Q: The target is the ECF-subfamily sigma-24 subunit of RNA polymerase from Cyclobacterium.

Target sequence: MKTKEFKERVISMSDRLYPMVSRMLGNAANAEDAIQEIMIKLWERRRQIKNHPNLPAFIFLTARNYCLDVIKKKKPPEDQYDAKTQLLASEPEHDSYEWQELKRNIAEVLEGLPEQQKEVMIMRDLDGMEFIEIAELTKLRVDHIRVLLSRARQQVAKELQKTYSYGKGDI

Starting minibinder: MSKRKKKRKERFIKEVIKNLKSAIKEVLEDAKFEMKKIKKSSSDEEEKKKLIKEVIFNAKFSIIAVIALFIIALKQYFSN

Computed backbone of the complex, before any changes:
């Protein structure tokens, strides 16, 4: 793959990677640097990936693996705290109490989803992956991904209804 | 703030808004499909009305959930 083709097919995806990389690494400055490093890694493999049948999916996979490696190298094995306690301990001071509670409730509902439903919802609704890209990463058919996603969204909606103790189904 | 940082923020916001629009469209399409199934069912008209209200209510909360995820993503990006 020559430089012009790499720019058109690979570098052009940089903007699409921002939501996932920002989410996984926790800040925008690290996301910009990480995307530059991801593009270098993809350039080094440019001959191997030239004929990949789903290049965008491979790019997302490469970016996700890079982020996982960064997270693993940055954090020592900690197991004195559960992941939920650590997540909540770093919340910004600017958020209202009601917003903090909503954010925590959504995180808890996401963690309680069946693993495939959670994975598909994160890939689609947070990371912005297309269905064909999700299919490549999960090895699921697109129609199954759509069903899982619909179930995940409905379960989150159901749990939010319970939290507000809301009888809108009445007349 | 530099022009590069401002353009980067605009690109990030554009991508997240695109994702939000897609998710809302998908929730609405799912609700429309479910309402068509209920209208074609053999249930009586009062049961159909009740079921359709439930589909609409679930769709509203699904959209709220997706919007909340969108806001969380934006706040996380700008809080660094």
């Amino acid at each position: 793959m020559k430089t012009k083709e790499f720019k058109e097919r690979v570098i052009s995806m940089s903007d699409r990677l921002y939501p996932m990389v920002s989410r996984m690494l926790g800040n925008a400055a690290n996301a910009e640097d990480a995307i530059q490093e991801i593009m270098i890694k993809l350039w080094e493999r440019r001959r191997q990936i030239k004929n990949h049948p789903n290049l965008p999916a491979f790019i997302f996979l490469t970016a996700r693996n890079y982020c996982l490696d960064v997270i693993k190298k940055k954090k020592p094995p900690e197991d004195q705290y559960d992941a939920k306690t650590q997540l909540l301990a770093s919340e910004p001071e600017h958020d209202s109490y009601e917003w903090q509670e909503l954010k925590r409730n959504i995180a808890e509902v996401l963690e309680g989803l069946p693993e495939q439903q959670k994975e598909v919802m994160i890939m689609r609704d947070l990371d912005g992956m297309e269905f064909i890209e999700i299919a490549e990463l999960t090895k699921l058919r697109v129609d199954h991904i759509r069903v899982l996603l619909s179930r995940a969204r409905q379960q989150v909606a159901k749990e939010l209804q319970k939290t507000y103790s809301y009888g809108k189904g009445d007349i | 703030m530099s022009k590069r940082k401002k353009k980067r923020k605009e690109r990030f916001i554009k991508e997240v808004i695109k994702n939000l629009k897609s998710a809302i469209k998908e929730v609405l399409e799912d609700a429309k499909f479910e309402m068509k199934k209920i209208k074609k069912s053999s249930s009586d008209e009062e049961e159909k009305k009740k079921l359709i209200k439930e589909v609409i209510f679930n769709a509203k909360f699904s959209i709220i959930a997706v919007i909340a995820l969108f806001i969380i993503a934006l706040k996380q990006y700008f809080s660094n």

A: Every structure and binding outcome here is a computer prediction, not a measurement.

Q: Briefly, what do Glu15Tyr and Leu69Arg in the binder do to binding?

A: They are predicted to impair it, so the starting design remains the template. On the binder's first helix, Tyr15 keeps glutamate's contacts with target Asp15 and Arg16 and adds Pro19. On the second, Arg69 leaves target Leu126 for Ile106, Leu110 and Met121, forming a salt bridge with Asp125. Placing a charge among those greasy side chains may cost more than the bridge repays, though either mutation could be responsible.

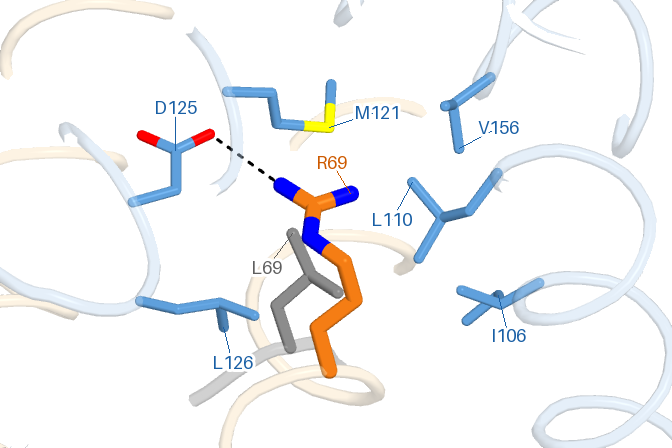
Leu69Arg near target Ile106, Leu110, Met121, Asp125 and Leu126, with the old side chain gray, the new one orange and target residues blue. Each close-up shows one of several predicted models, with close polar atoms joined by dashes; the discussion ignores those that don't recur across predictions.

Q: Is it true that Arg8Ala with Phe57Tyr would leave binding unaffected?

A: Yes, predicted binding is essentially unaffected. Ala8 still touches target Tyr18 but loses arginine's salt bridge to Glu32. Binder Arg11 takes over that bridge, which may cushion the loss. Tyr57 rests more fully on target Gln161 than phenylalanine does. Neither mutation is kept.

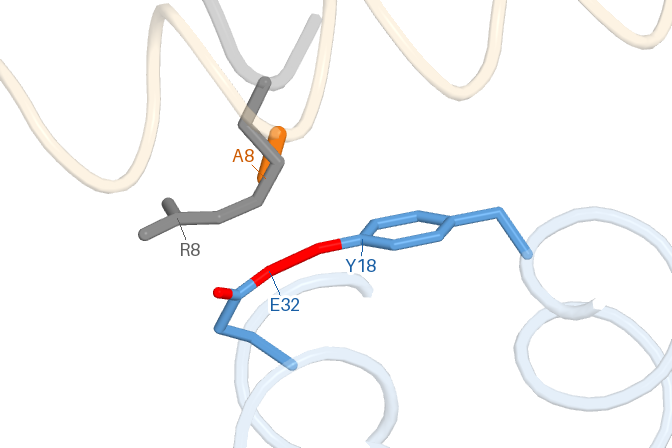
Arg8Ala beside target Tyr18 and Glu32.

Q: Quick sanity check on Ala68Gln with Ile71Phe: gain, loss, or wash?

A: A predicted wash, leaving the template unchanged. On the second helix, Ala68 only grazes the target, whereas glutamine reaches target Leu102 and Leu160, perhaps without benefit because its polar tip suits leucines poorly. Phe71 lies against target Trp99, as isoleucine does.

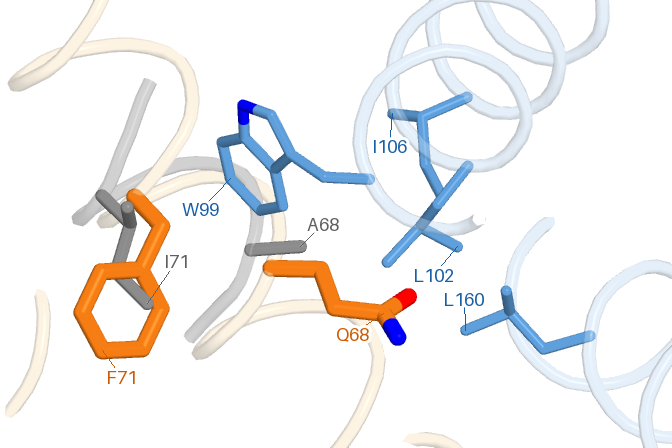
Ala68Gln and Ile71Phe with target Trp99, Leu102, Ile106 and Leu160.

Q: If we make Ser62Gln and Tyr77Phe, do we lose affinity?

A: No, we are predicted to gain it, and this variant becomes the template. Ser62 hardly reaches target Arg153, Gln154 and Ala157, but the longer glutamine settles against them, plausibly a good match for that largely polar surface. Near the end of the second helix, Tyr77 touches target Ala28, while Phe77, lacking the hydroxyl, also meets Tyr18 and Ser22. Either mutation, or both, could supply the gain.

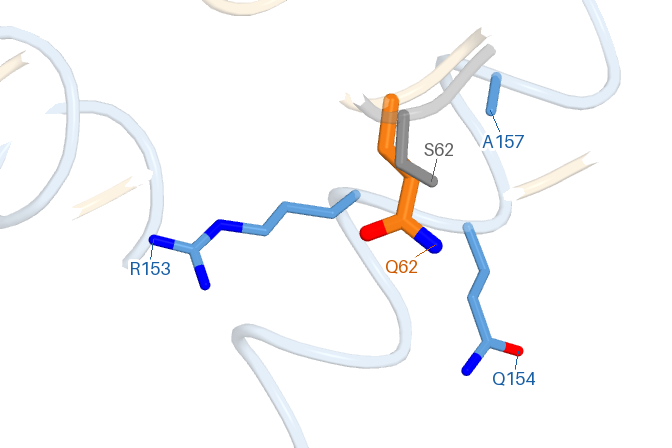
Ser62Gln beside target Arg153, Gln154 and Ala157.

Q: What is the net effect when the template takes Phe12Tyr and Ala68Arg?

A: No net effect is predicted, so neither is adopted. Either ring at binder position 12 leans on target Tyr18, and the added hydroxyl finds no partner on the target. In this template Ala68 touches target Trp99 and Leu102. Arginine keeps only Leu102 and forms no salt bridge, so its extra length appears to buy little.

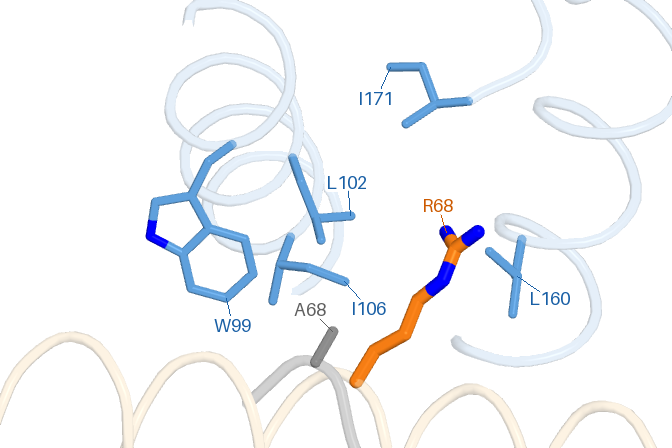
Ala68Arg among target Trp99, Leu102, Ile106 and Leu160.

Q: Briefly, Phe77Pro and binding?

A: No appreciable effect is predicted, and phenylalanine stays. Proline holds on to target Tyr18 but gives up Ser22 and Ala28, while binder Gln76 comes into contact with target Ser22. Proline usually disrupts helices, but this close to the chain's end there may be little to disrupt. The aromatic ring seems dispensable.

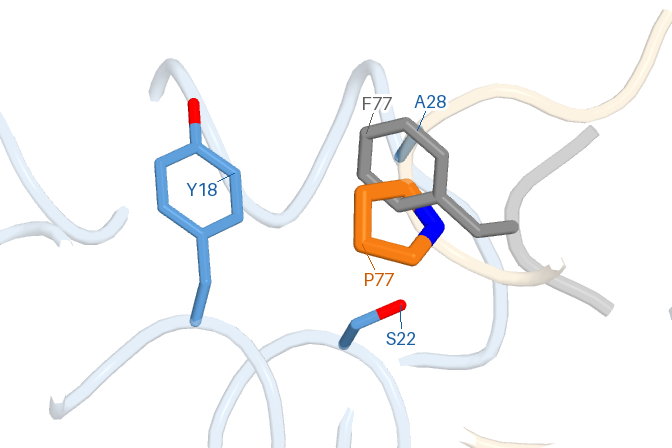
Phe77Pro near target Tyr18, Ser22 and Ala28.

Q: Would Leu69Met leave binding unaffected?

A: Essentially yes, according to the prediction, so leucine remains. Methionine preserves the contact with target Leu126 and extends to Met121. One flexible or branched hydrophobic side chain apparently serves about as well as another here.

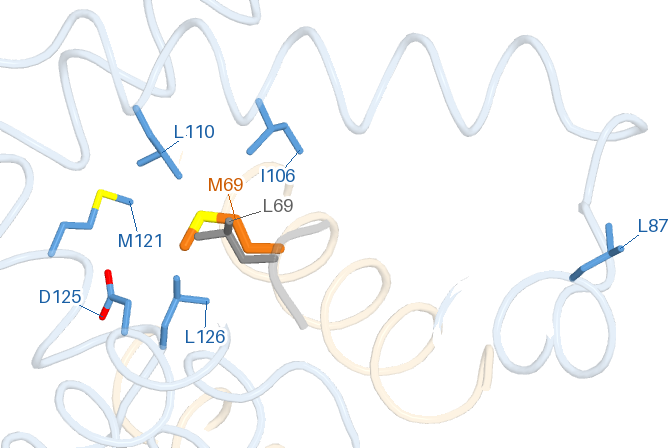
Leu69Met with target Ile106, Leu110, Met121, Asp125 and Leu126.

Q: Is Lys75Met a gain, a loss, or a wash?

A: A computed wash, and it is not carried forward. Late in the second helix, Lys75 lies along target Trp99 and forms a salt bridge with Asp95. Methionine retains only the tryptophan contact, suggesting that the bridge contributes little.

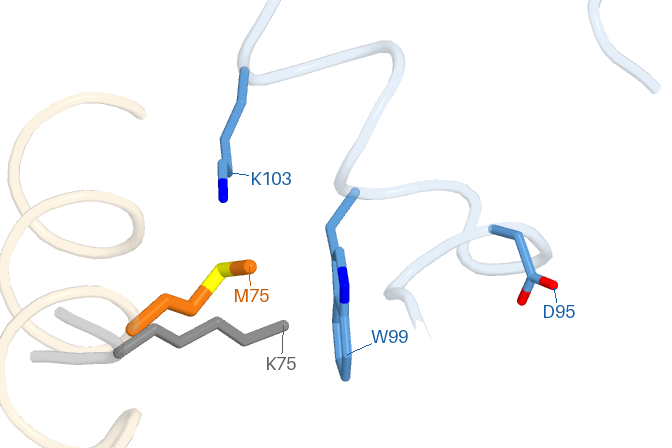
Lys75Met near target Asp95, Trp99 and Lys103.

Q: If we make Ala68Leu, does affinity fall?

A: No, predicted affinity rises, and Leu68 joins the template. Where alanine touches target Trp99 and Leu102, leucine fits against Leu102 and Ile106, and binder Phe61 also gains a contact with target Tyr164. This mutation comes alone, so the credit is its own. Since the variants with glutamine or arginine here bring no gain, the patch probably rewards hydrophobic bulk rather than size alone.

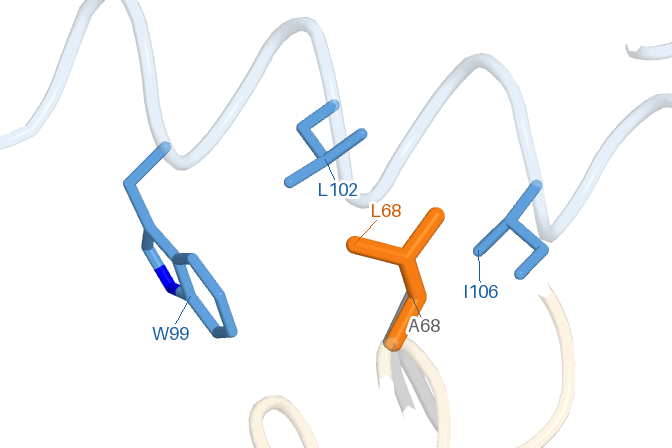
Ala68Leu beside target Trp99, Leu102 and Ile106.

Q: What is the net effect of Arg11Gln, Phe61Tyr and Leu69Phe together?

A: There is no net change in predicted binding, and the template stands. Gln11 still touches target Asp15 but loses arginine's salt bridge to it. Tyr61 stays on target Ala157, Leu160 and Gln161, trading the Tyr164 contact for a hydrogen bond to Ser165. Phe69 adds target Leu110, Met121 and Asp125 to leucine's Ile106 and Leu126. Gains and losses may cancel, or each may matter little.

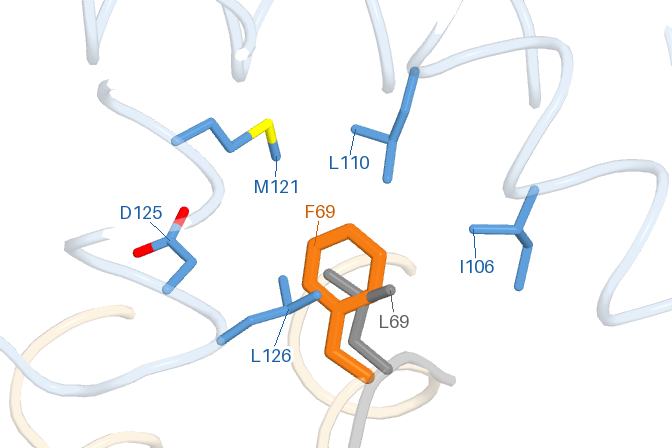
Leu69Phe among target Ile106, Leu110, Met121, Asp125 and Leu126.

Q: Briefly, what about Phe12Ser, Leu68Lys and Phe77Glu?

A: They impair predicted binding and are discarded. Of phenylalanine's contacts with target Tyr18, Pro19 and Ser22, Ser12 keeps only Tyr18. Glu77 likewise retains target Tyr18 while losing Ser22 and Ala28. Lys68 hydrogen-bonds to target Tyr164 but brings a charge among Leu102, Ile106 and Leu160. Removing so much hydrophobic surface at once is a likely cause, though the blame cannot be divided.

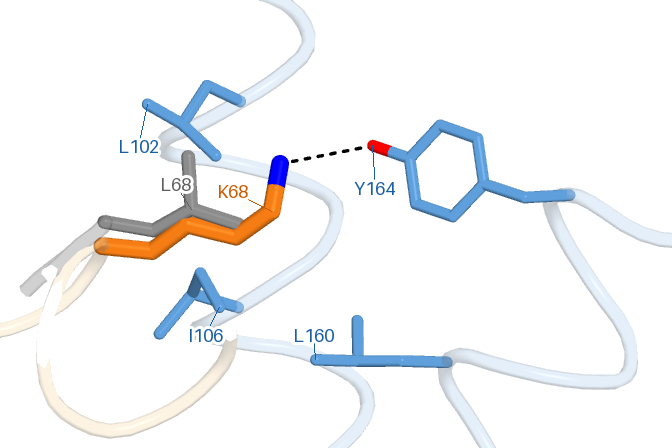
Leu68Lys with target Leu102, Ile106, Leu160 and Tyr164.

Q: Is it true that Asn19Gln, Asn58Thr and Gln62Ser would leave binding as it is?

A: No, predicted binding drops sharply, so the template is retained. On the first helix, Gln19 turns a glancing contact with target Gly128 into a fuller one. On the second, Thr58 touches target Gln154 but loses asparagine's hydrogen bond to its backbone, and Ser62 withdraws from target Arg153, Gln154 and Ala157. Loosening neighboring holds on the same target helix may explain the drop, but no mutation is isolated.

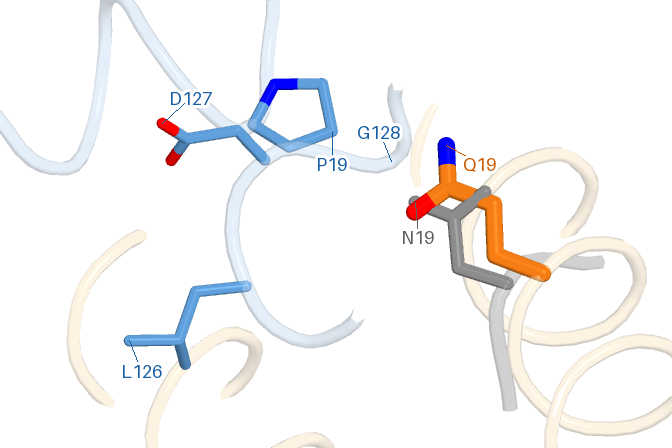
Asn19Gln near target Pro19, Leu126, Asp127 and Gly128.

Q: Quick check on Ala23Ser, Glu34Gln and Ala65Phe: gain, loss, or wash?

A: A predicted gain, and all three enter the template. Midway along the second helix, Ala65 scarcely meets the target, whereas phenylalanine fills a hydrophobic pocket lined by target Ile106, Val109, Leu110, Met121, Val156 and Leu160. Ser23 adds a hydrogen bond to target Asp125, which alanine's side chain cannot make. Gln34 just brushes target Gln154, where glutamate has no lasting contact. Filling the pocket is the most appealing explanation, but the gain belongs to the set.

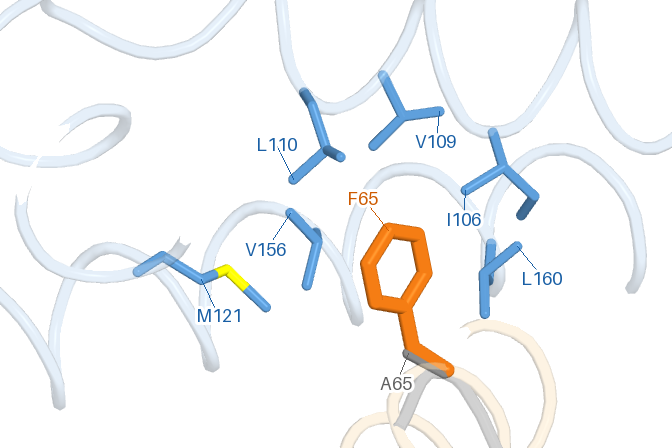
Ala65Phe among target Ile106, Val109, Leu110, Met121, Val156 and Leu160.

Q: If we make Ile71Val and Gln76Asp, do we lose affinity?

A: No, modelled affinity holds level, and neither is kept. The smaller Val71 still reaches target Trp99. Gln76 only skims target Ser22, Arg23 and Gly26, while aspartate forms a salt bridge with Lys103. At the edge of the interface, water may compete too well for that pairing to help.

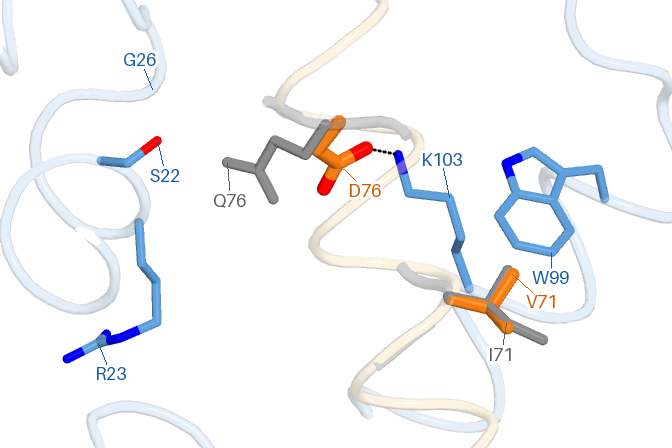
Gln76Asp and Ile71Val with target Ser22, Arg23, Gly26, Trp99 and Lys103.

Q: What is the net effect of altering the template with Ile56Lys and Val66Leu?

A: None is predicted, so it stays unaltered. Neither isoleucine nor lysine at binder position 56 makes lasting contact with the target. Leu66 sits against target Asp125 more fully than valine does, but a carboxylate presumably offers a hydrophobic side chain little.

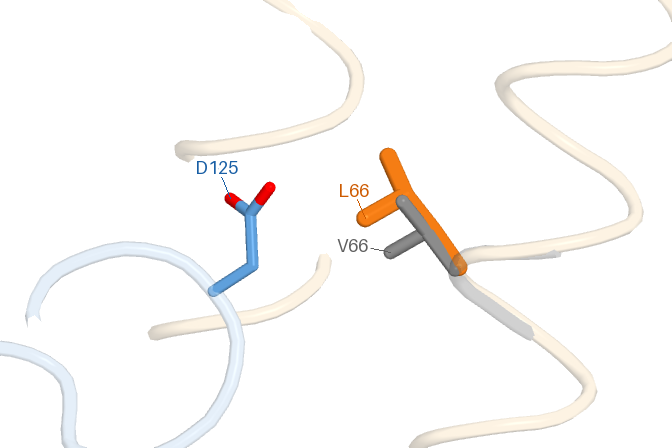
Val66Leu beside target Asp125.

Q: Briefly, Val16Glu with Ile64Val?

A: No real effect on predicted binding, and both are left behind. Glu16 rests on target Pro19 as valine does, perhaps using its carbon stem. Val64 makes closer contact with target Leu160 than isoleucine despite being smaller, with no evident benefit.

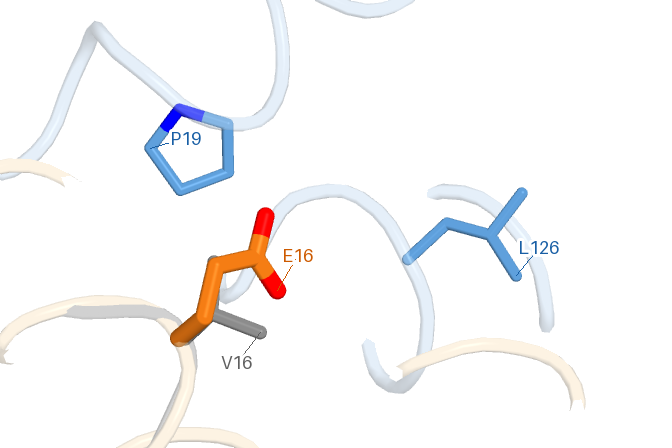
Val16Glu near target Pro19 and Leu126.

Q: Would Glu26Gln, Ile64Trp and Gln76Glu leave binding unaffected?

A: No, binding is predicted to drop, and the template is unchanged. On the first helix, Glu26 forms salt bridges with target Arg124 and Arg153. Glutamine still touches target Phe131 and removes a like charge near Asp125, but replaces those bridges with a hydrogen bond to Arg153. Trp64 loses isoleucine's faint contact with target Leu160. Glu76 pairs with target Lys103 and hydrogen-bonds to Trp99, yet sits near the negative Asp95.

Binder Phe61, Gln62 and Phe65 also shed some contacts. The lost bridges or a shift caused by the bulky tryptophan could each contribute.

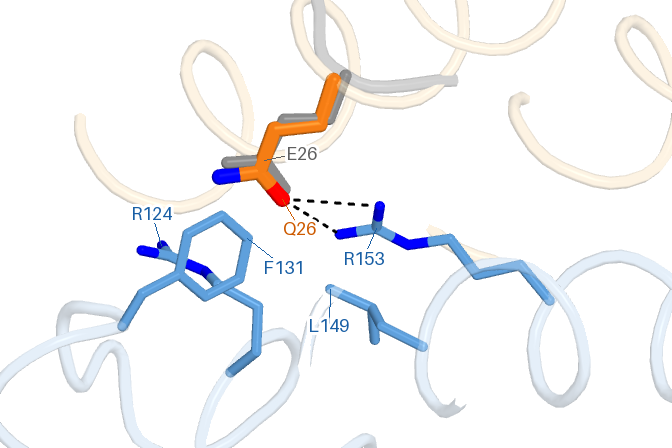
Glu26Gln with target Arg124, Phe131, Leu149 and Arg153.

Q: Glu15Gln with Met35Ile: gain, loss, or wash?

A: A wash in the prediction, so neither is adopted. Gln15 keeps glutamate's contacts with target Asp15, Arg16 and Pro19, suggesting that charge matters little between these oppositely charged neighbors. Binder position 35 has no persistent target contact with either side chain.

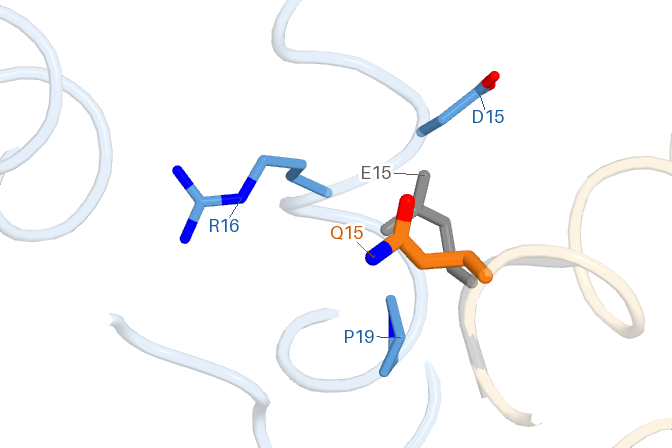
Glu15Gln beside target Asp15, Arg16 and Pro19.

Q: Which design comes out best overall?

A: The template carrying Ala23Ser, Glu34Gln, Ser62Gln, Ala65Phe, Ala68Leu and Tyr77Phe. It is predicted to bind far better than the starting design, with a confidently modelled interface.

Final sequence: MSKRKKKRKERFIKEVIKNLKSSIKEVLEDAKFQMKKIKKSSSDEEEKKKLIKEVIFNAKFQIIFVILLFIIALKQFFSN

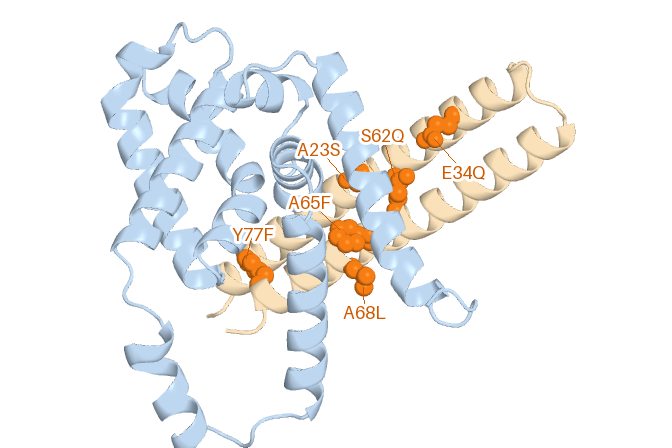
The final complex, with the target pale blue, the binder pale orange and side chains that differ from the start as orange spheres.

Q: What does this target want from a binder?

A: The predictions favor hydrophobic side chains along the binder's second helix. That means leucine at 68 against target Ile106, the one gain traced to a single mutation, and phenylalanine at 65 in the pocket beside target Leu110, Met121 and Val156. Around them, binder Phe61 covers target Leu160, Leu69 meets Leu126, and Ile71 and Ile72 lie on Trp99. Variants with other hydrophobic residues at 69 or 71 fare about equally.

They also favor well-matched polar side chains next to that core, though this evidence comes from combined mutations. Binder Glu26 pairs with target Arg124 and Arg153, and Ser23 bonds to target Asp125. Binder Asn58 bonds to the backbone of target Gln154, while Gln62 is long enough to lie along the same helix.

The predictions argue against shortening binder Gln62 while removing Asn58's hydrogen bond, or stripping several hydrophobic side chains at once. They also suggest caution over charges at 68 or 69, neutralizing Glu26 and a bulky ring at 64. Outlying salt bridges from binder positions 8, 75 and 76 appear to matter little, and extra contacts alone do not reliably improve predicted binding.